# Designing a nanobody against Cas2

The target is the CRISPR-associated endoribonuclease Cas2 from a Thermoprotei archaeon.

Target sequence: MLYLIIYDITEDKIRYRISQIIMDWGGERIQYSAFKIELEPEELNNLLLKLKTIIGHTRGRITAVPICAKDLEKIITLINNYNLPRKDIIL

Starting nanobody, numbered sequentially along the chain: QVQLVESGGGLVQAGGSLRLSCAASGSVSSKNNMGWYRQAPGKQRELVAAIAPGGGTAYADSVKGRFTISRDNAKNTVYLQMNSLKPGDTAVYYCNLFRFQPLYVDEYWGQGTQVTVSS

Modelled complex:
Amino acid sequence: MLYLIIYDITEDKIRYRISQIIMDWGGERIQYSAFKIELEPEELNNLLLKLKTIIGHTRGRITAVPICAKDLEKIITLINNYNLPRKDIIL
Amino acid sequence: QVQLVESGGGLVQAGGSLRLSCAASGSVSSKNNMGWYRQAPGKQRELVAAIAPGGGTAYADSVKGRFTISRDNAKNTVYLQMNSLKPGDTAVYYCNLFRFQPLYVDEYWGQGTQVTVSS
Repeated sequence: MLYLIIYDITEDKIRYRISQIIMDWGGERIQYSAFKIELEPEELNNLLLKLKTIIGHTRGRITAVPICAKDLEKIITLINNYNLPRKDIIL
Repeated sequence: QVQLVESGGGLVQAGGSLRLSCAASGSVSSKNNMGWYRQAPGKQRELVAAIAPGGGTAYADSVKGRFTISRDNAKNTVYLQMNSLKPGDTAVYYCNLFRFQPLYVDEYWGQGTQVTVSS
């Protein structure tokens, strides 16, 4: 199943670790704090358990939105002077 | 309502082992994650280990390789095997059941069990 993962994490170091773990699990970044990832529901639960151990005491919120292939093709994006970070640049 | 009862805490010397158990009763969902948190005096409560219904596990870096979480779904019971204990593991350990829900987390907590590791 395809998910959009969006998050709001206040601590920069924790936010960076979250993004690295999502990418390690096959996530594709679509915005600074948003990823697209294909996982089975059990795998998503396991990813969230891992992220929960990383967040610790940090204030934050992570939301995973399931999206079917048909609706994925309908995503509309407005871009203005915005480039996604390269894989070797830390956010 | 869900009730959680922890057991297995106590005093142990550094290098020793303990096994914590937590039995859940009441309206327990088979889809709950189960976990252990700990809180040392003057510190915030921290997640130690969690286990998914299907057996997937996650551990805090501080306990990885020393602690093992497991569950018995038939008994609605979660276990924490704690090996190579250090004085820094001294804390109240809390059992937790939780399930990721749309826009919130549904969770329940036990009363806690004291673990004391002497040097």

All structures and binding changes described here are computed predictions, not experimental observations.

## Step 1: A50L, Y59H, F98Y

How does the starting nanobody respond to A50L and Y59H in CDR2, together with F98Y in CDR3?

Result: It is predicted to bind worse, so the starting sequence remains the working design. Binder Leu50 keeps the alanine's contact with target Leu49 and also reaches target Lys52. Binder Tyr98 still lies against both, and His59, like the tyrosine it replaces, only grazes target Thr53. However, binder Tyr37 loses its hydrogen bond to target Lys52, perhaps because the larger side chains crowd that lysine.

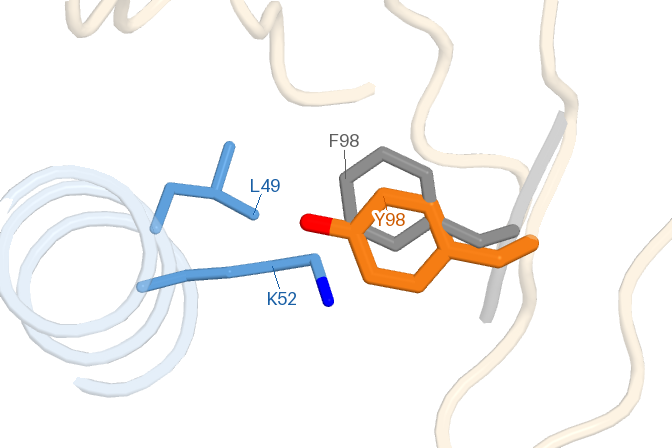
F98Y beside target Leu49 and Lys52, with the old side chain gray, the new one orange and target residues blue. Only one of the repeated predictions is pictured each time, with dashes for its possible hydrogen bonds; only those that persist from model to model count as bonds in the text.

## Step 2: I51V, A52P

What happens when the neighboring CDR2 substitutions I51V and A52P are made together?

Result: The pair is predicted to be very harmful and is dropped. Binder Ile51 lightly touches target Leu49, while Ala52 skims target Asn45, Asn46 and Leu49. The variant cannot be placed reliably on the target, so its contacts are unknown. Proline restricts the backbone and may distort the loop.

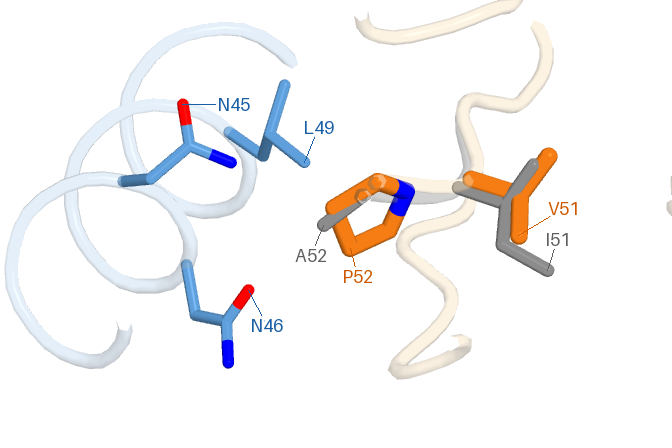
A52P and I51V near target Asn45, Asn46 and Leu49.

## Step 3: N33T, A50M, I51M

Does N33T in CDR1 help or hurt when combined with A50M and I51M in CDR2?

Result: This variant is predicted to bind far worse. In the working design, binder Asn33 hydrogen-bonds to target Asn45 and, along with binder Ala50, rests against target Leu49. The new arrangement is uncertain. Threonine may be too short to keep the bond, or the methionines may fit poorly.

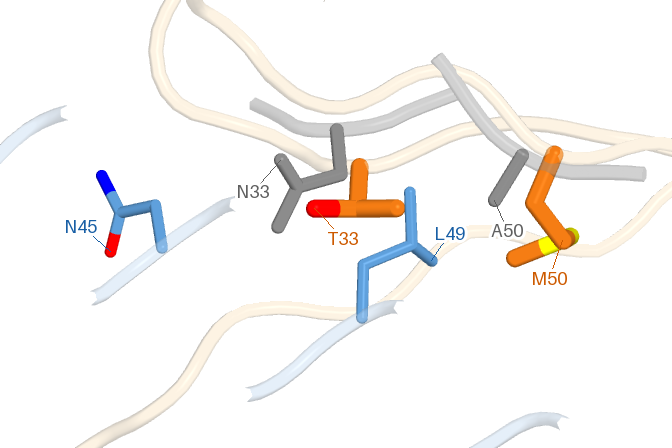
N33T and A50M with target Asn45 and Leu49.

## Step 4: A58E, F98L

A58E adds a negative charge to CDR2, and F98L removes a ring from CDR3. What follows?

Result: The combination is predicted to be harmful. Binder Glu58 retains the alanine's contact with target Leu49 and adds a salt bridge to target Lys50, while binder Glu107 gains one to target Lys52. Binder Lys64 also escapes the like charge of target Lys50. In exchange, binder position 98 loses target Leu49, binder Leu47 loses target Lys52, and binder Asp61 loses its salt bridge to target Arg17. The losses apparently outweigh the gains.

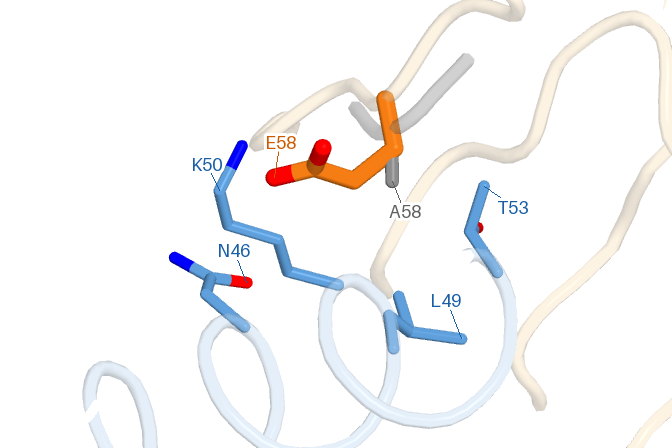
A58E among target Asn46, Leu49, Lys50 and Thr53.

## Step 5: N33F, L103D

What is the effect of an aromatic ring in CDR1, N33F, paired with an acid in CDR3, L103D?

Result: The nanobody is predicted to bind worse. Binder Phe33 lies against target Asn45 and Leu49 but cannot make the asparagine's hydrogen bond. Binder position 103 loses its backbone hydrogen bond to target Arg61. In the binder's framework, Tyr37 and Leu47 give up their interactions with target Lys52, and Asp61 its salt bridge to target Arg17. Either substitution could be responsible.

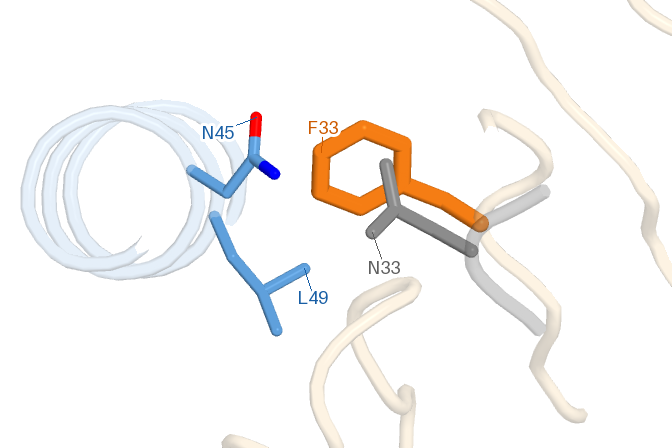
N33F next to target Asn45 and Leu49.

## Step 6: G54K, Q101E

How do two new charges fare, G54K in CDR2 and Q101E in CDR3?

Result: They are predicted to be harmless, leaving binding about the same, and are not kept. Binder Lys54 packs against target Glu42, which the glycine only brushes, but no salt bridge appears. Binder position 101 has no lasting target contact in either form.

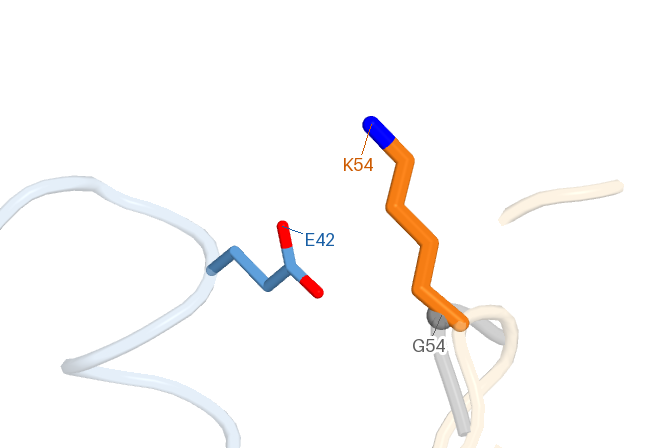
G54K beside target Glu42.

## Step 7: I51Y, G54V, Y59S

What comes of changing CDR2 with I51Y, G54V and Y59S?

Result: The set is predicted to be harmful. The original binder residues only graze target Leu49, Glu42 and Thr53, respectively, and the variant has no dependable bound structure. Such light contacts do not explain the loss, though these residues may help shape the loop.

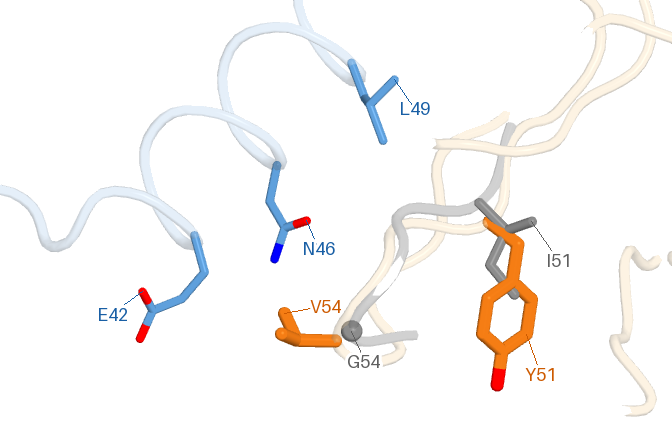
G54V and I51Y with target Glu42, Asn46 and Leu49.

## Step 8: Y59I, F98Y

Suppose F98Y in CDR3 is paired with Y59I in CDR2. Which way does binding move?

Result: Predicted binding is far worse. Binder Phe98 sits against target Leu49 and Lys52, whereas Tyr59 hardly meets target Thr53. Their replacements cannot be located with confidence. The added hydroxyl may suit this largely nonpolar spot poorly, as in step 1, but both steps also change position 59.

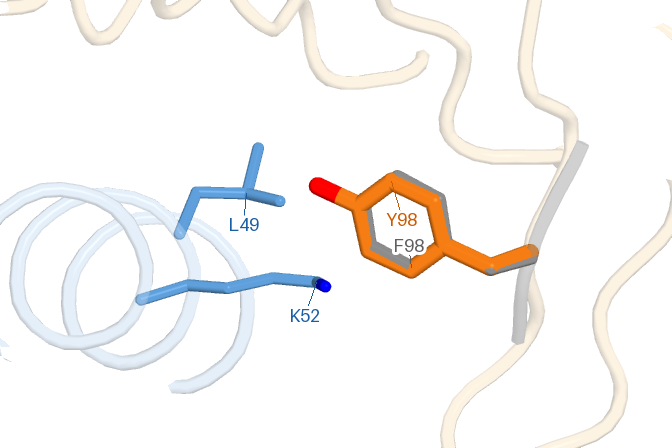
F98Y with target Leu49 and Lys52.

## Step 9: D106E, E107D

Does it matter if two adjacent CDR3 acids trade places through D106E and E107D?

Result: The swap is predicted to be harmless but brings no clear gain, so the working design stands. Neither binder position contacts the target steadily before or after, and the net charge is unchanged.

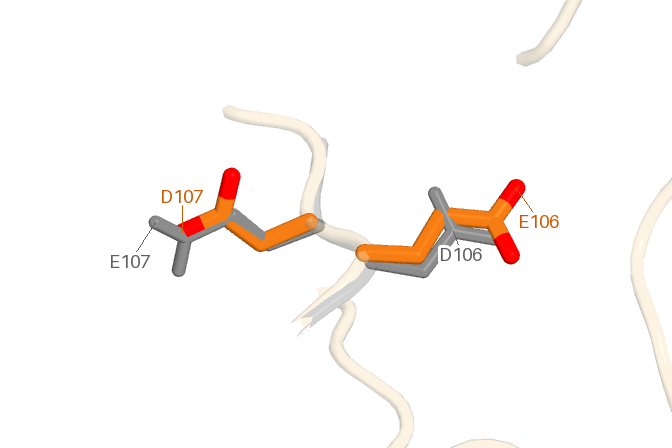
D106E and E107D, with no target residue close enough to draw.

## Step 10: N33D, Y59W, F100W

How does the binder take N33D in CDR1 alongside two tryptophans, Y59W in CDR2 and F100W in CDR3?

Result: Together they are predicted to be very harmful. Binder Phe100 covers target Asn45, Leu48 and Leu49, sharing that helical surface with binder Asn33. No trustworthy placement emerges for the variant. A larger ring may not fit there, and a charge beside the target's leucines may be costly.

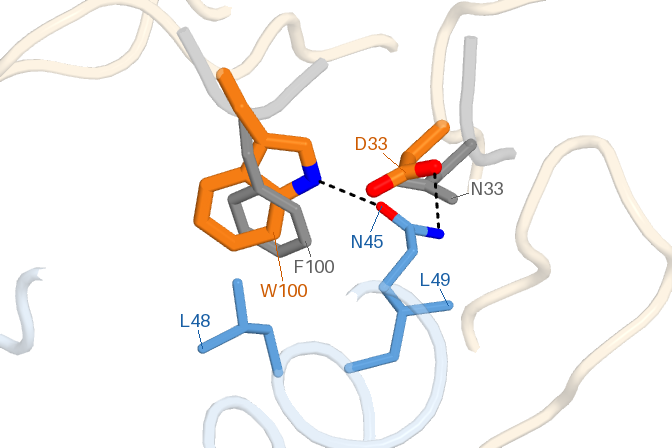
F100W and N33D near target Asn45, Leu48 and Leu49.

## Step 11: N33Y, A52V

What if side chains in CDR1 and CDR2 grow through N33Y and A52V?

Result: The design is predicted to bind far worse. Binder Asn33 and Ala52 both lie near target Asn45 and Leu49, where room may be limited, though the new contacts are unresolved. Threonine, phenylalanine, aspartate and tyrosine at position 33 all accompany losses, suggesting that the asparagine's hydrogen bond matters, although none is tested alone.

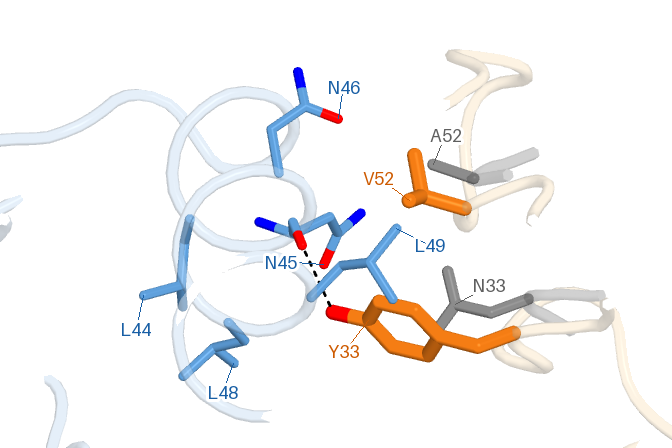
N33Y and A52V with target Leu44, Asn45, Asn46, Leu48 and Leu49.

## Step 12: I51P, F98I

What do I51P in CDR2 and F98I in CDR3 do together?

Result: They are predicted to be very harmful, leaving the starting sequence as the working design. The bound arrangement is again uncertain. Binder Ile51 scarcely touches target Leu49, so proline may act by disturbing the backbone. Isoleucine at binder position 98 may also fail to span target Leu49 and Lys52 as the ring does.

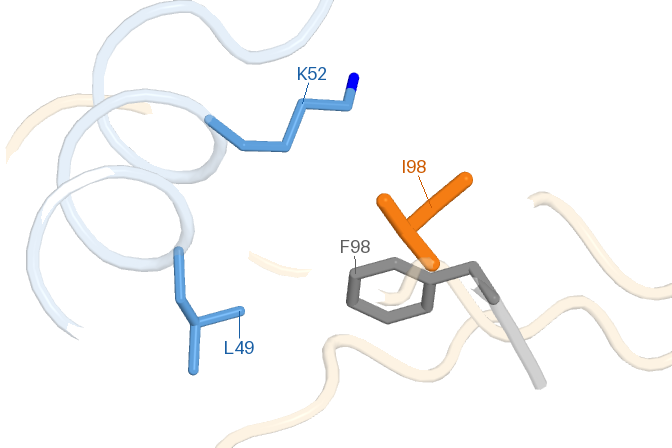
F98I beside target Leu49 and Lys52.

## Step 13: V28I, G56F, A58G

How does V28I in CDR1 fare with G56F and A58G in CDR2?

Result: This variant is predicted to bind better and becomes the working design. Where binder Gly56 only skims target Asn46 and Leu49, Phe56 packs against both and reaches target Trp25 and Lys50. An aromatic ring suits this patch of tryptophan, leucine and the lysine's hydrocarbon stem.

Binder Gly58 trades the alanine's packing on target Leu49 for a light touch, binder Phe98 loses its packing on that leucine, and position 28 still has no steady target contact. Phe56 is therefore the likeliest source of the gain, although it is not tested alone.

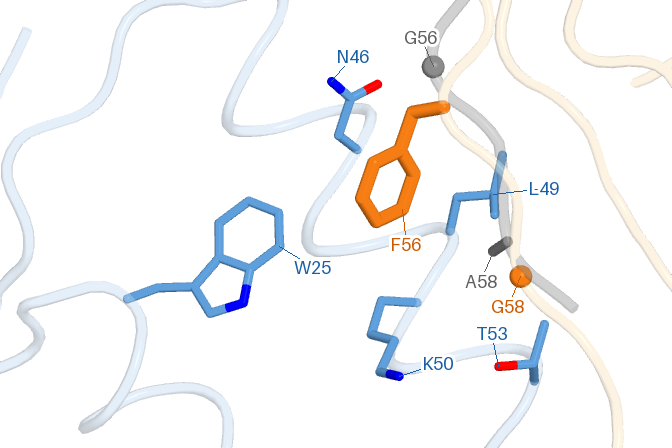
G56F and A58G with target Trp25, Asn46, Leu49, Lys50 and Thr53.

## Step 14: A50T, G58R

What happens when the new working design receives A50T and G58R in CDR2?

Result: The pair is predicted to be very harmful and is discarded. Binder Ala50 rests on target Leu49, and Gly58 lies just within reach of target Leu49 and Thr53. The variant has no reliable placement, but branched threonine could crowd the leucine, and arginine could be repelled by target Lys50.

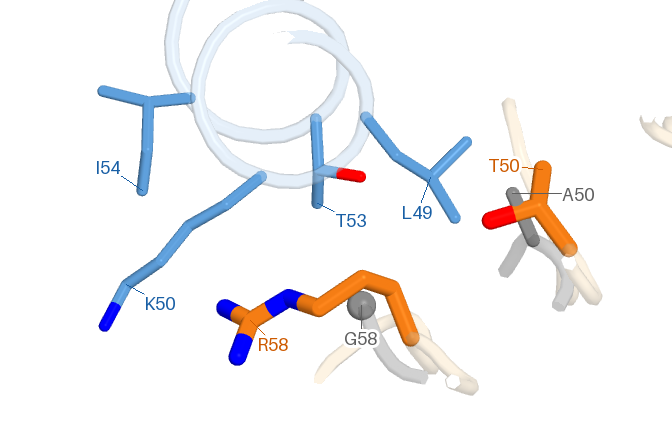
G58R and A50T near target Leu49, Lys50, Thr53 and Ile54.

## Step 15: Q101L, D106E

Do the CDR3 substitutions Q101L and D106E change binding?

Result: They are predicted to be helpful, and both join the working design. Neither position has a steady target contact before or after, but binder Phe98 regains its packing against target Leu49. This suggests an indirect effect on how CDR3 sits, which cannot be assigned to either substitution.

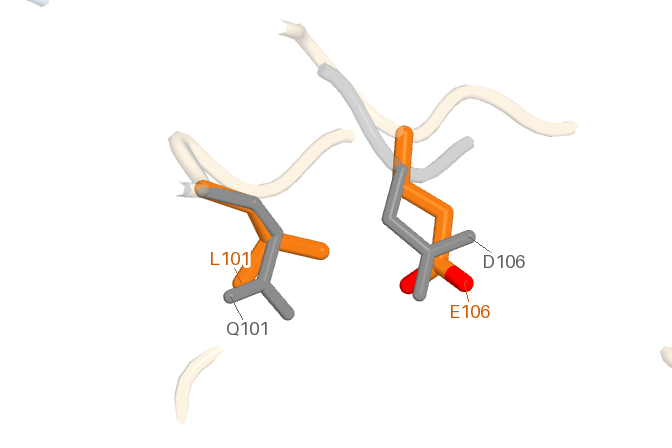
Q101L and D106E, with no target residue near enough to show.

## Step 16: A52G, F98W

A52G trims a CDR2 side chain while F98W enlarges one in CDR3. What is the net effect?

Result: The variant is predicted to bind worse and is set aside. Binder Trp98 keeps target Lys52 but loses target Leu49, and binder Phe100 loses that leucine too. Binder position 52 also gives up a faint contact with target Asn46. Poorer coverage of the leucine plausibly explains the decline.

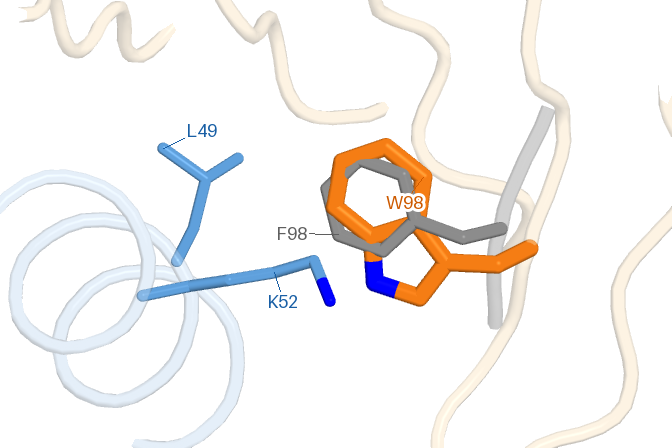
F98W next to target Leu49 and Lys52.

## Step 17: F56L, F100S

What follows from replacing phenylalanines in CDR2 and CDR3 through F56L and F100S?

Result: Binding is predicted to be far worse, so both rings stay. Binder Phe56 covers target Trp25, Asn46, Leu49 and Lys50, while Phe100 covers target Leu48 and Leu49. The variant's contacts cannot be established, but smaller leucine and polar serine would probably bury less of this surface.

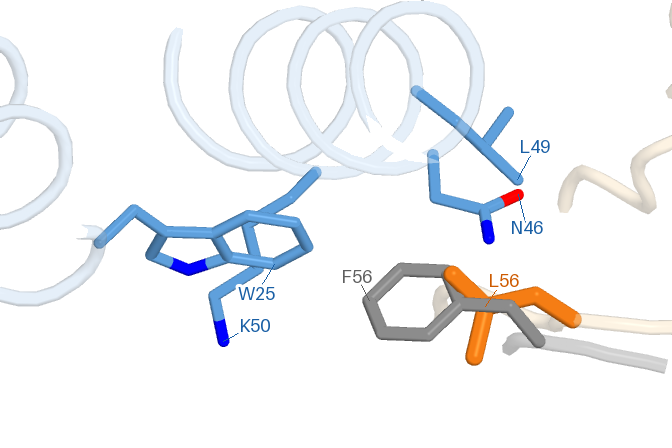
F56L among target Trp25, Asn46, Leu49 and Lys50.

## Step 18: L103Y, E107N

How does the binder respond to gaining a ring and losing a charge in CDR3, through L103Y and E107N?

Result: It is predicted to bind better, and both substitutions are carried forward. Binder Leu103 by now only brushes target Arg61, and Tyr103 has no steady partner on the target. Neither does binder position 107, before or after. The contacts do not explain this gain.

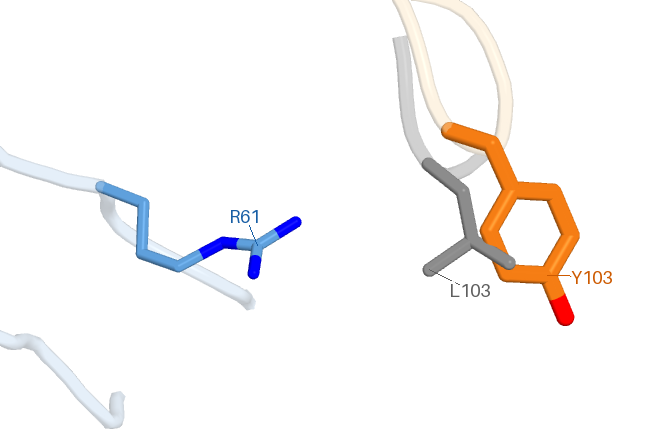
L103Y with target Arg61.

## Step 19: A52G, F56A, G58D

What is the outcome of A52G, F56A and G58D, all in CDR2?

Result: The set is predicted to be very harmful and is not adopted. Binder Ala56 keeps target Asn46 but loses the ring's contacts with target Trp25, Leu49 and Lys50. Binder Ala50 no longer packs against target Leu49, which Gly52 merely grazes. Binder Asp58 gains packing against target Lys50 and Thr53 and a salt bridge to that lysine. As in step 4, the bridge apparently cannot repay the accompanying losses.

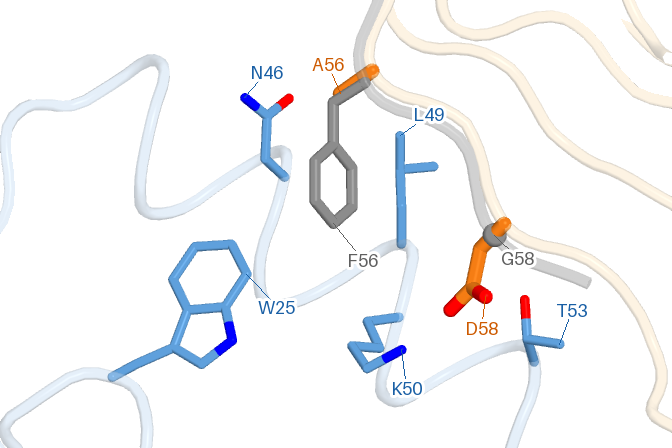
F56A and G58D with target Trp25, Asn46, Leu49, Lys50 and Thr53.

## What this target wants from a binder

The best design comes from step 18 and carries V28I, G56F, A58G, Q101L, L103Y, D106E and E107N. It is predicted to bind far better than the start, with a confidently modelled interface.

Final sequence: QVQLVESGGGLVQAGGSLRLSCAASGSISSKNNMGWYRQAPGKQRELVAAIAPGGFTGYADSVKGRFTISRDNAKNTVYLQMNSLKPGDTAVYYCNLFRFLPYYVENYWGQGTQVTVSS

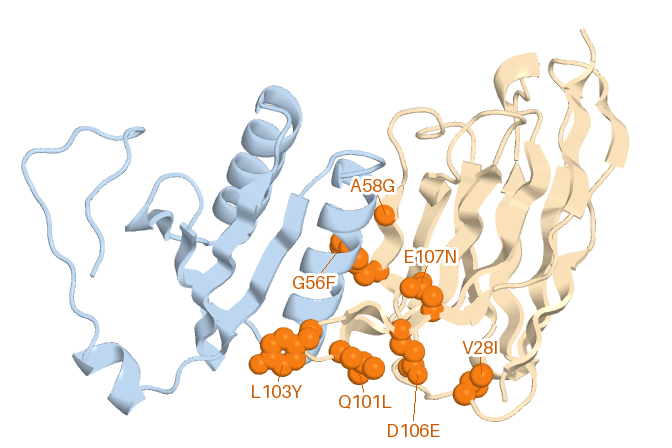
The final complex, with the target pale blue, the binder pale orange and side chains that differ from the start as orange spheres.

The predictions favor nonpolar packing around Leu49 on the target's helix. Binder Phe56, Phe98 and Phe100 all meet it and extend to target Trp25, Lys52 and Leu48, respectively. Beside them, the preferred binder residues are a small Ala50 and a polar Asn33, which hydrogen-bonds to target Asn45.

The binder's framework supplies further contacts, though no substitution tests them. Tyr37 hydrogen-bonds to target Lys52, Leu47 lies against target Lys52 and Thr53, and Asp61 forms a salt bridge with target Arg17. Binder Gln44 and the backbone of Arg45 engage target His57. Binder Lys64 remains near the like charges of target Arg17 and Lys50.

The predictions disfavor trading packing for salt bridges, placing a charge at binder position 58, or introducing proline at 51 or 52. Every step altering binder position 33, 50, 51, 52, 59, 98 or 100 is predicted to be harmful, though always with other substitutions present. The favored approach is to preserve the phenylalanines and their small neighbors while exploring CDR3 positions with little direct target contact.